Researcher: The target is a Staphylococcus peroxiredoxin, possibly just one domain of it: MGIIYQTTATNTGGRKGHVQTDDNKLEFRLAPPDNAKEDETNPEQLFATGYASCFNGAFYLILKRNGFRKAEPVVDLTVKLMDDPNSESPMLGVDI

The starting binder is this nanobody: EVQLVESGGGLVQAGGSLRLSCVASGITISNSLMAWYRQPPGNERDWVATILGLGYAYADSVKGRFTVSRDNAKNTLYLQMNSLEPEDTATYYCWDVNRKIWGQGTLVTVSS

Co-folded model of the target and the binder:
């Protein structure tokens, strides 16, 4: 089994920082949602976009393999930042 | 061991709405590739909609009018049918694609 593709993202400053891919195709400034400027995003938005894209790519293949060749699949994915009553840190929830 | 049971069919006037249910037992359908099909009287079964997790797809003839969904707590697949037309008259079946299991069907009749 070998690597088909890989990419690297580097974050500095965490949730109030910056993230960029090594090919410079993606670059974002980050802020918590309640304090974000118009050009700032958050890990939840980034994860949701990546996961939705990945899921629908696999879903396209599943549909074609199972005879749904004319289907045009769509994915709606919701990522939640949730309060964890057993921890001082919030936790990430994903509706599937 | 796996059963799919459809319900919610009936007689409805054109322009009306119905919601079909497909209750699954013997499996958890949250991660199953599920589909709705319909068989108009005297015709072959036609694909209506497919769902897998967060993903869904519709036949062109029902886009914008029908919505497929799932309630994981009730292990139930739904088909919400709005703006029904006489050509939607058919027996509607749910289908577990990978297990190749059909439900018994529920009849929908749309009168003009």
């Amino acid at each position: 089994m070998g690597i088909i593709y890989q990419t690297t993202a580097t974050n500095t400053g965490g949730r109030k920082g910056h993230v960029q891919t090594d090919d410079n195709k993606l670059e974002f400034r980050l802020a918590p949602p309640d304090n974000a400027k118009e050009d700032e995003t958050n890990p939840e938005q980034l994860f949701a976009t990546g996961y939705a894209s990945c899921f629908n790519g696999a879903f396209y293949l599943i549909l074609k393999r199972n005879g749904f060749r004319k289907a045009e699949p769509v994915v709606d994915l919701t990522v939640k930042l949730m309060d964890d009553p057993n921890s001082e840190s919030p936790m990430l929830g994903v509706d599937i | 061991e796996v059963q799919l049971v459809e319900s919610g069919g009936g007689l409805v006037q054109a322009g009306g709405s119905l919601r079909l249910s497909c209750v699954a037992s013997g499996i958890t359908i949250s991660n199953s590739l599920m589909a709705w099909y319909r068989q108009p009287p005297g015709n072959e079964r036609d694909w209506v909609a497919t769902i897998l997790g967060l993903g869904y797809a519709y036949a062109d003839s029902v886009k914008g009018r029908f919505t497929v969904s799932r309630d994981n707590a009730k292990n139930t697949l739904y088909l919400q049918m709005n703006s029904l037309e006489p050509e939607d008259t058919a027996t509607y079946y749910c289908w577990d694609v990978n297990r190749k299991i059909w439900g018994q069907g529920t009849l929908v009749t749309v009168s003009s």

How does it sit?

Modeller: All structures and binding outcomes here are computed, not measured. Numbering runs sequentially along each chain, not by an antibody scheme.

CDR2 supplies much of the interface. Its L54 and Y56 make backbone hydrogen bonds to target strand residues D76 and V74, while its T50 and L52 lean on a target helix. Binder L33, W47 and V97 cover that helix's end and the following loop, and binder K63 forms a salt bridge with target E72. Mutations are made on the template, the best design so far.

Researcher: What do G55->D and Y56->G do in CDR2?

Modeller: They are predicted to diminish binding greatly. Binder G55 grazes target F55, F59, V74 and V75, a greasy setting for a charge, and Y56 loses the side chain that hydrogen-bonds to target D76. With no reliable placement for this design, either could be responsible.

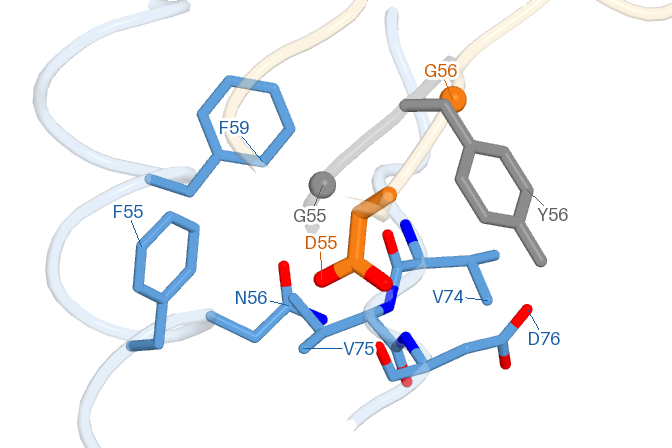
G55->D and Y56->G are overlaid on the template's pose near target F55, V74 and D76, with old side chains gray, new ones orange and target residues blue. Throughout, dashed lines are the polar contacts of just the one model drawn; the text counts only contacts that most of the models share.

Researcher: And Y56->F with A57->N?

Modeller: That design comes out far behind in the prediction, without a settled pose. Phenylalanine lacks tyrosine's hydrogen-bonding hydroxyl, and asparagine may crowd target A71, E72 and P73, which alanine only brushes.

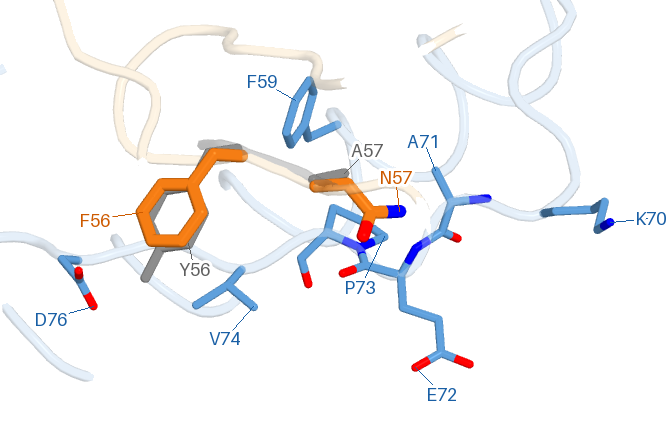
Y56->F and A57->N are laid onto the template's pose beside target P73, V74 and D76.

Researcher: What about L52->I with A57->L?

Modeller: The pair is predicted to be very harmful. Binder L52 rests against target F59 and I62, where isoleucine's earlier branching might fit poorly, and position 57 again grows. The new contacts are too uncertain to separate these effects.

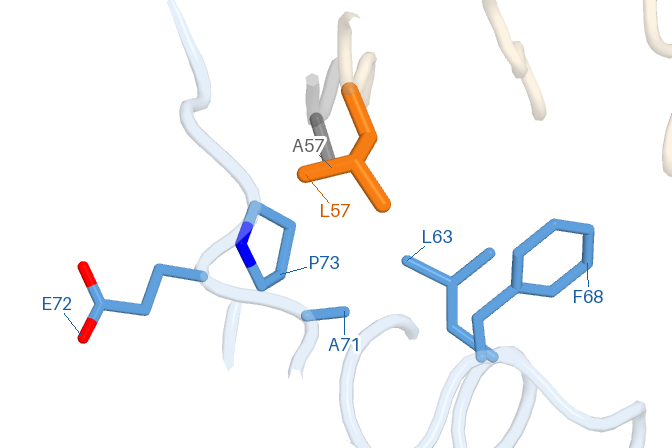
A57->L is shown with target L63, A71 and P73.

Researcher: How does A57->K fare alone?

Modeller: It falls far behind in the prediction and has no dependable pose. I infer that the space alanine occupies, beside target L63 and P73, cannot take a much larger side chain.

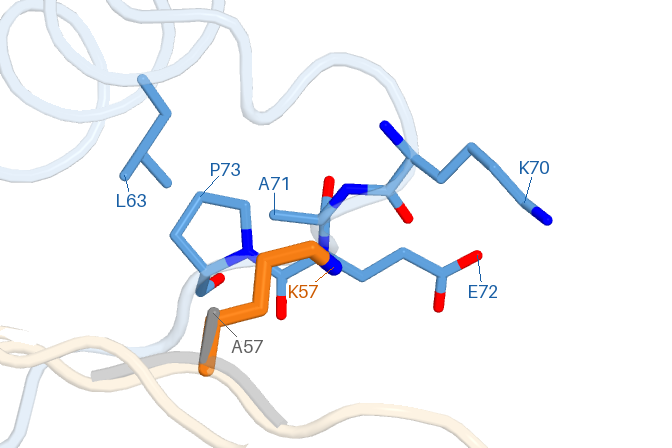
A57->K is superimposed on the template's pose near target L63, E72 and P73.

Researcher: And G55->V?

Modeller: Predicted binding is sharply diminished, and the binder's placement becomes unclear. Valine is hydrophobic like target F59 and V75 nearby, so the trouble may be space, or a backbone shape that glycine adopts more easily.

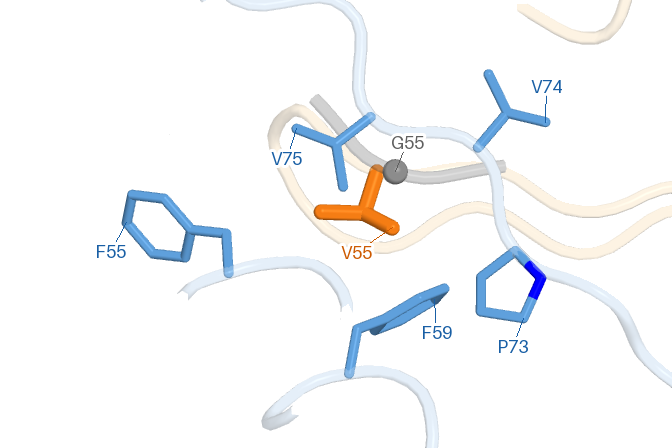
G55->V appears among target F55, F59, V74 and V75.

Researcher: What happens with L52->V and Y56->L?

Modeller: Together they are predicted to be strongly harmful. No clear pose emerges, but valine may fall short of target F59 and I62, and leucine cannot reproduce tyrosine's hydrogen bond to target D76.

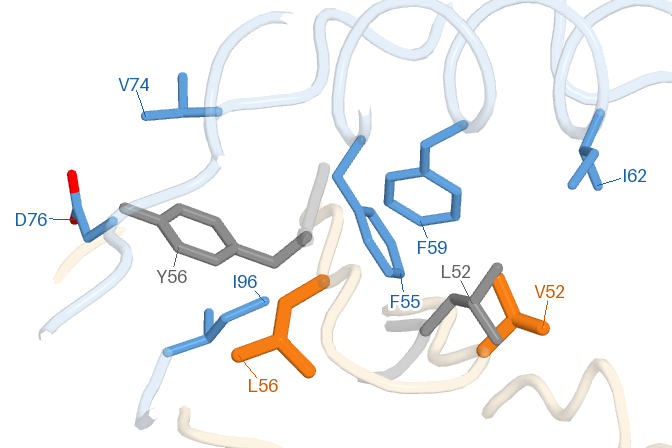
L52->V and Y56->L are shown with target F59, I62, V74 and D76.

Researcher: Suppose Y56->K is paired with V97->A in CDR3?

Modeller: This design comes out behind in the prediction. Lysine could in principle pair with target D76, but no trustworthy pose supports that. It gives up the ring lying against target V74, while alanine offers target N66 and F68 less surface than valine.

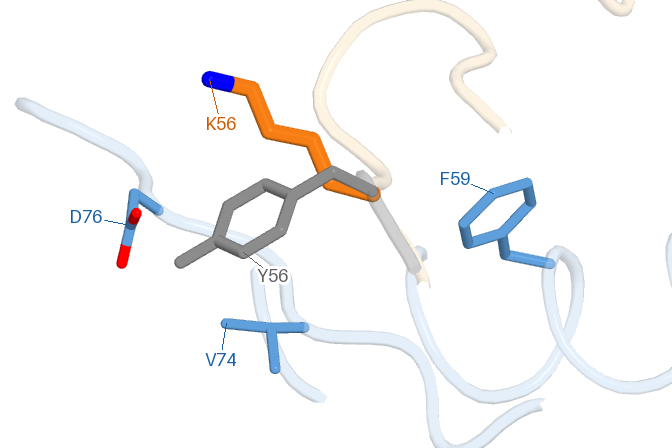
Y56->K is drawn beside target F59, V74 and D76.

Researcher: What does L54->M do in CDR2?

Modeller: It is predicted to boost binding, and this design becomes the template. Methionine keeps leucine's contacts with target V75, L77 and I96 and the backbone bond to D76, and also reaches target F55. That fuller coverage of a hydrophobic patch probably explains the gain.

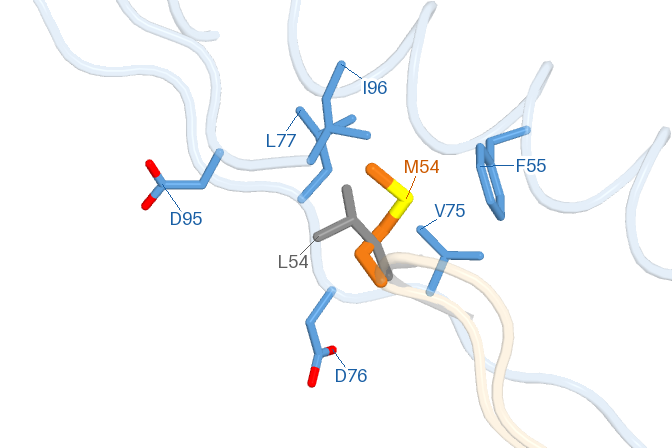
L54->M is shown with target F55, V75, L77 and I96.

Researcher: And G55->S, next door?

Modeller: The prediction puts it far behind the new template. Serine sits against target F59 and V75, and binder M54 gains a backbone bond to target I96. However, binder M54, L52 and L33 lose their contacts with target F55, I62 and N66, respectively. Even a small side chain here seems to shift the surrounding interface.

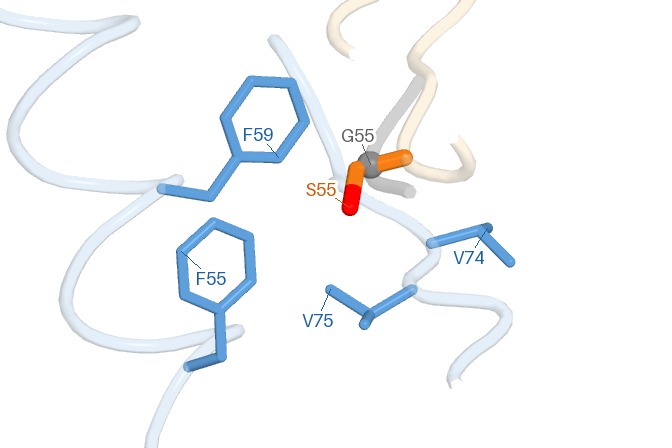
G55->S appears beside target F55, F59 and V75.

Researcher: How about L33->Q in CDR1 with G53->R in CDR2?

Modeller: They are predicted to diminish binding severely, leaving the pose unresolved. Glutamine puts a polar group where leucine meets target I62 and N66, and arginine adds bulk and charge where glycine has no consistent contact. Either might do the damage.

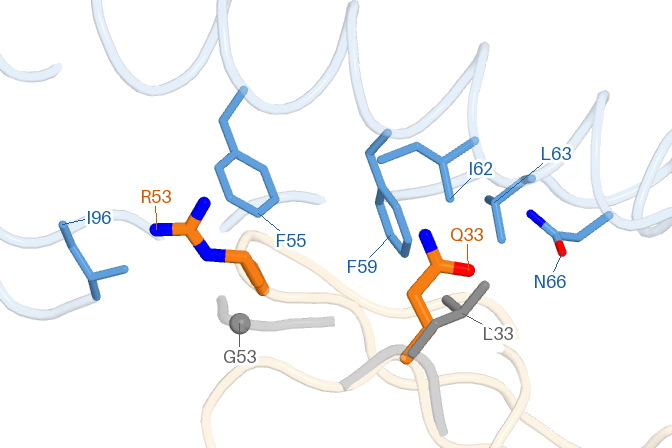
L33->Q and G53->R are overlaid on the template's pose near target F55, I62 and N66.

Researcher: What of A35->G in CDR1 with G55->Y?

Modeller: That combination is predicted to be very harmful and cannot be placed reliably. Binder A35 only skims target F68. A bulky ring at binder position 55 fits the earlier signs of crowding, though the added glycine could also loosen the nanobody.

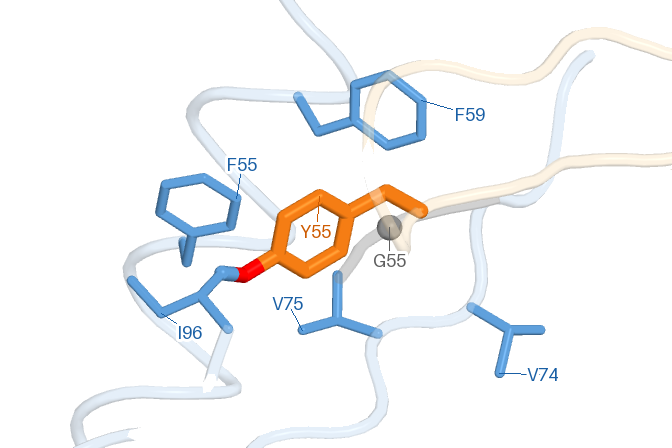
G55->Y is drawn with target F55, F59, V75 and I96.

Researcher: And T50->L with G55->L?

Modeller: This design lands far behind in the prediction, with no convincing pose. Leucine might suit target L63, which threonine touches, but the simultaneous loss of binder G55 prevents any verdict on position 50.

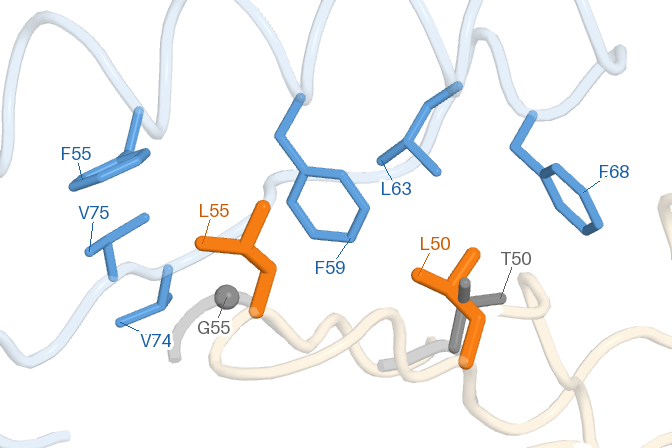
T50->L and G55->L are shown with target F59, L63, F68 and V75.

Researcher: What does L33->S do by itself?

Modeller: It is predicted to diminish binding greatly. Leucine lies against target I62 and N66, and a short, polar serine probably cannot cover that stretch of helix, although the new pose is too uncertain to show it.

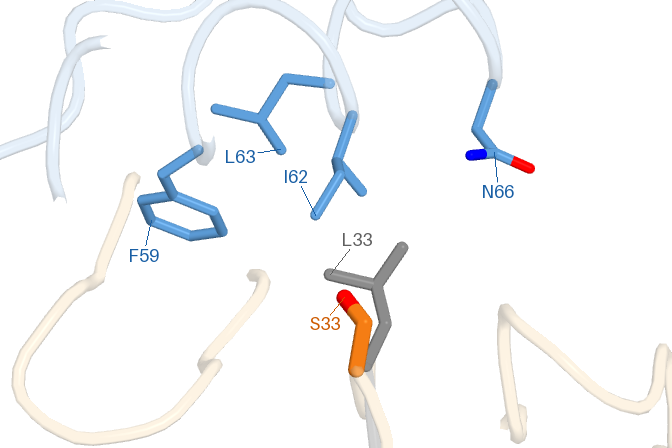
L33->S is drawn near target F59, I62, L63 and N66.

Researcher: What about T50->I with M54->P?

Modeller: They are predicted to boost binding greatly, and both enter the template. Isoleucine keeps target L63 and adds F68, plausibly suiting these nonpolar residues better than threonine. Proline retains methionine's contacts and the backbone bond to target D76, which its carbonyl can still accept, and it may stiffen CDR2. Binder L52 gains target F55, although it and binder L33 both let go of target I62. Neither mutation can be credited alone.

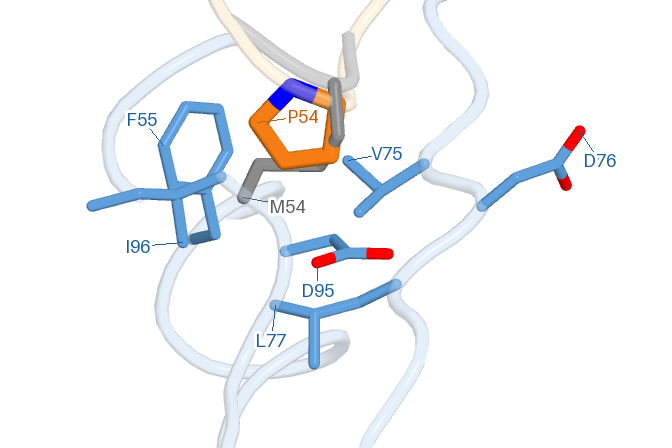
M54->P is shown with target F55, V75, D76, L77 and I96.

Researcher: And L52->W?

Modeller: It is predicted to be harmless, coming out about level, so the template keeps leucine. Tryptophan holds on to target F55 and F59 and adds A58 and I62. Binder I50 gains target F59, while binder L33 trades target N66 for I62. There seems to be room for the ring, but the contacts don't explain why it brings no benefit.

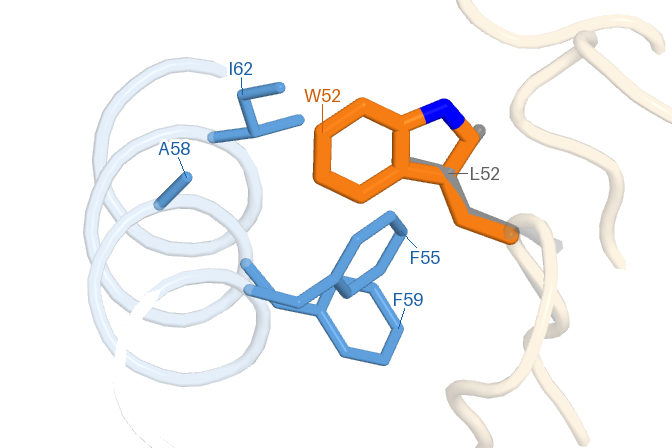
L52->W appears beside target F55, A58, F59 and I62.

Researcher: How does Y56->D fare?

Modeller: It comes out behind in the prediction. The backbone bond to target V74 survives, but the ring's contacts and the hydrogen bond to target D76 are gone, and the new negative charge probably repels that nearby aspartate. Farther away, binder Y37 and V97 lose target F68, and binder W47 loses target A71.

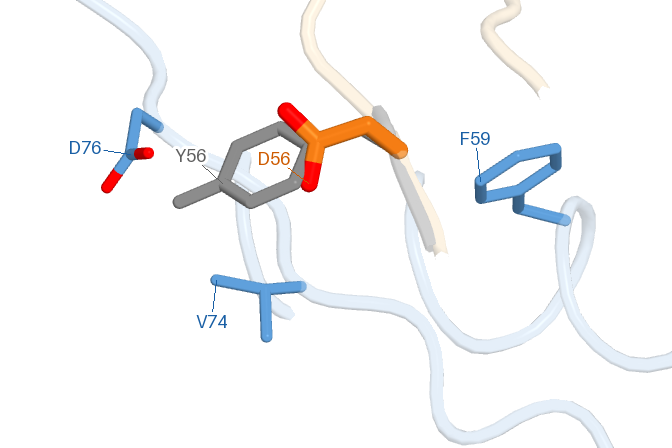
Y56->D is drawn with target F59, V74 and D76.

Researcher: And A57->P?

Modeller: That mutation is predicted to be very harmful. In the template, alanine rests on target P73, whereas the proline design finds no reliable placement. Its ring may crowd this spot or distort the backbone beside binder Y56's bond to target V74.

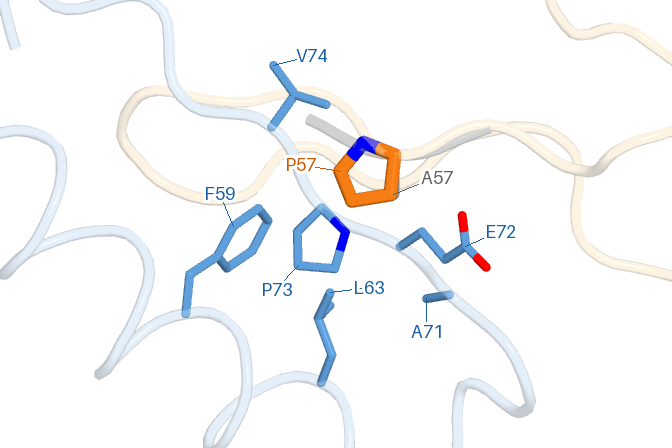
A57->P is laid onto the template's pose near target L63, P73 and V74.

Researcher: Which design is best overall?

Modeller: The one carrying T50->I and L54->P, the latter reached by way of methionine. It comes out far ahead of the start in the prediction, with moderate confidence in its modelled interface. Its sequence is: EVQLVESGGGLVQAGGSLRLSCVASGITISNSLMAWYRQPPGNERDWVAIILGPGYAYADSVKGRFTVSRDNAKNTLYLQMNSLEPEDTATYYCWDVNRKIWGQGTLVTVSS

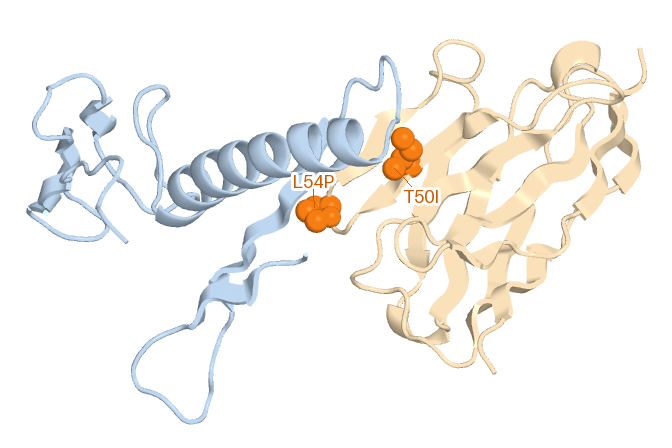
The final complex has the target in pale blue and the binder in pale orange, with the mutated side chains I50 and P54 as orange spheres.

Researcher: What does this target want from a binder?

Modeller: The predictions favor a CDR2 that pairs with the target strand at V74 and D76 and offers nonpolar side chains around it. At binder position 54, they favor a residue that reaches target F55 as well as V75, L77 and I96, with proline doing best when accompanied by isoleucine at binder position 50, against target L63 and F68. Binder position 52 takes leucine or tryptophan against target F55 and F59. Binder Y56 supplies both a ring and a hydrogen bond to target D76, and binder L33, Y37, W47 and V97 cover the region around target N66 and F68.

They also favor keeping binder G55 and A57, since every design that replaces either falls far behind. The things to avoid on the binder are a side chain at 55, a larger residue or proline at 57, a negative charge at 56, and a small polar residue at 33.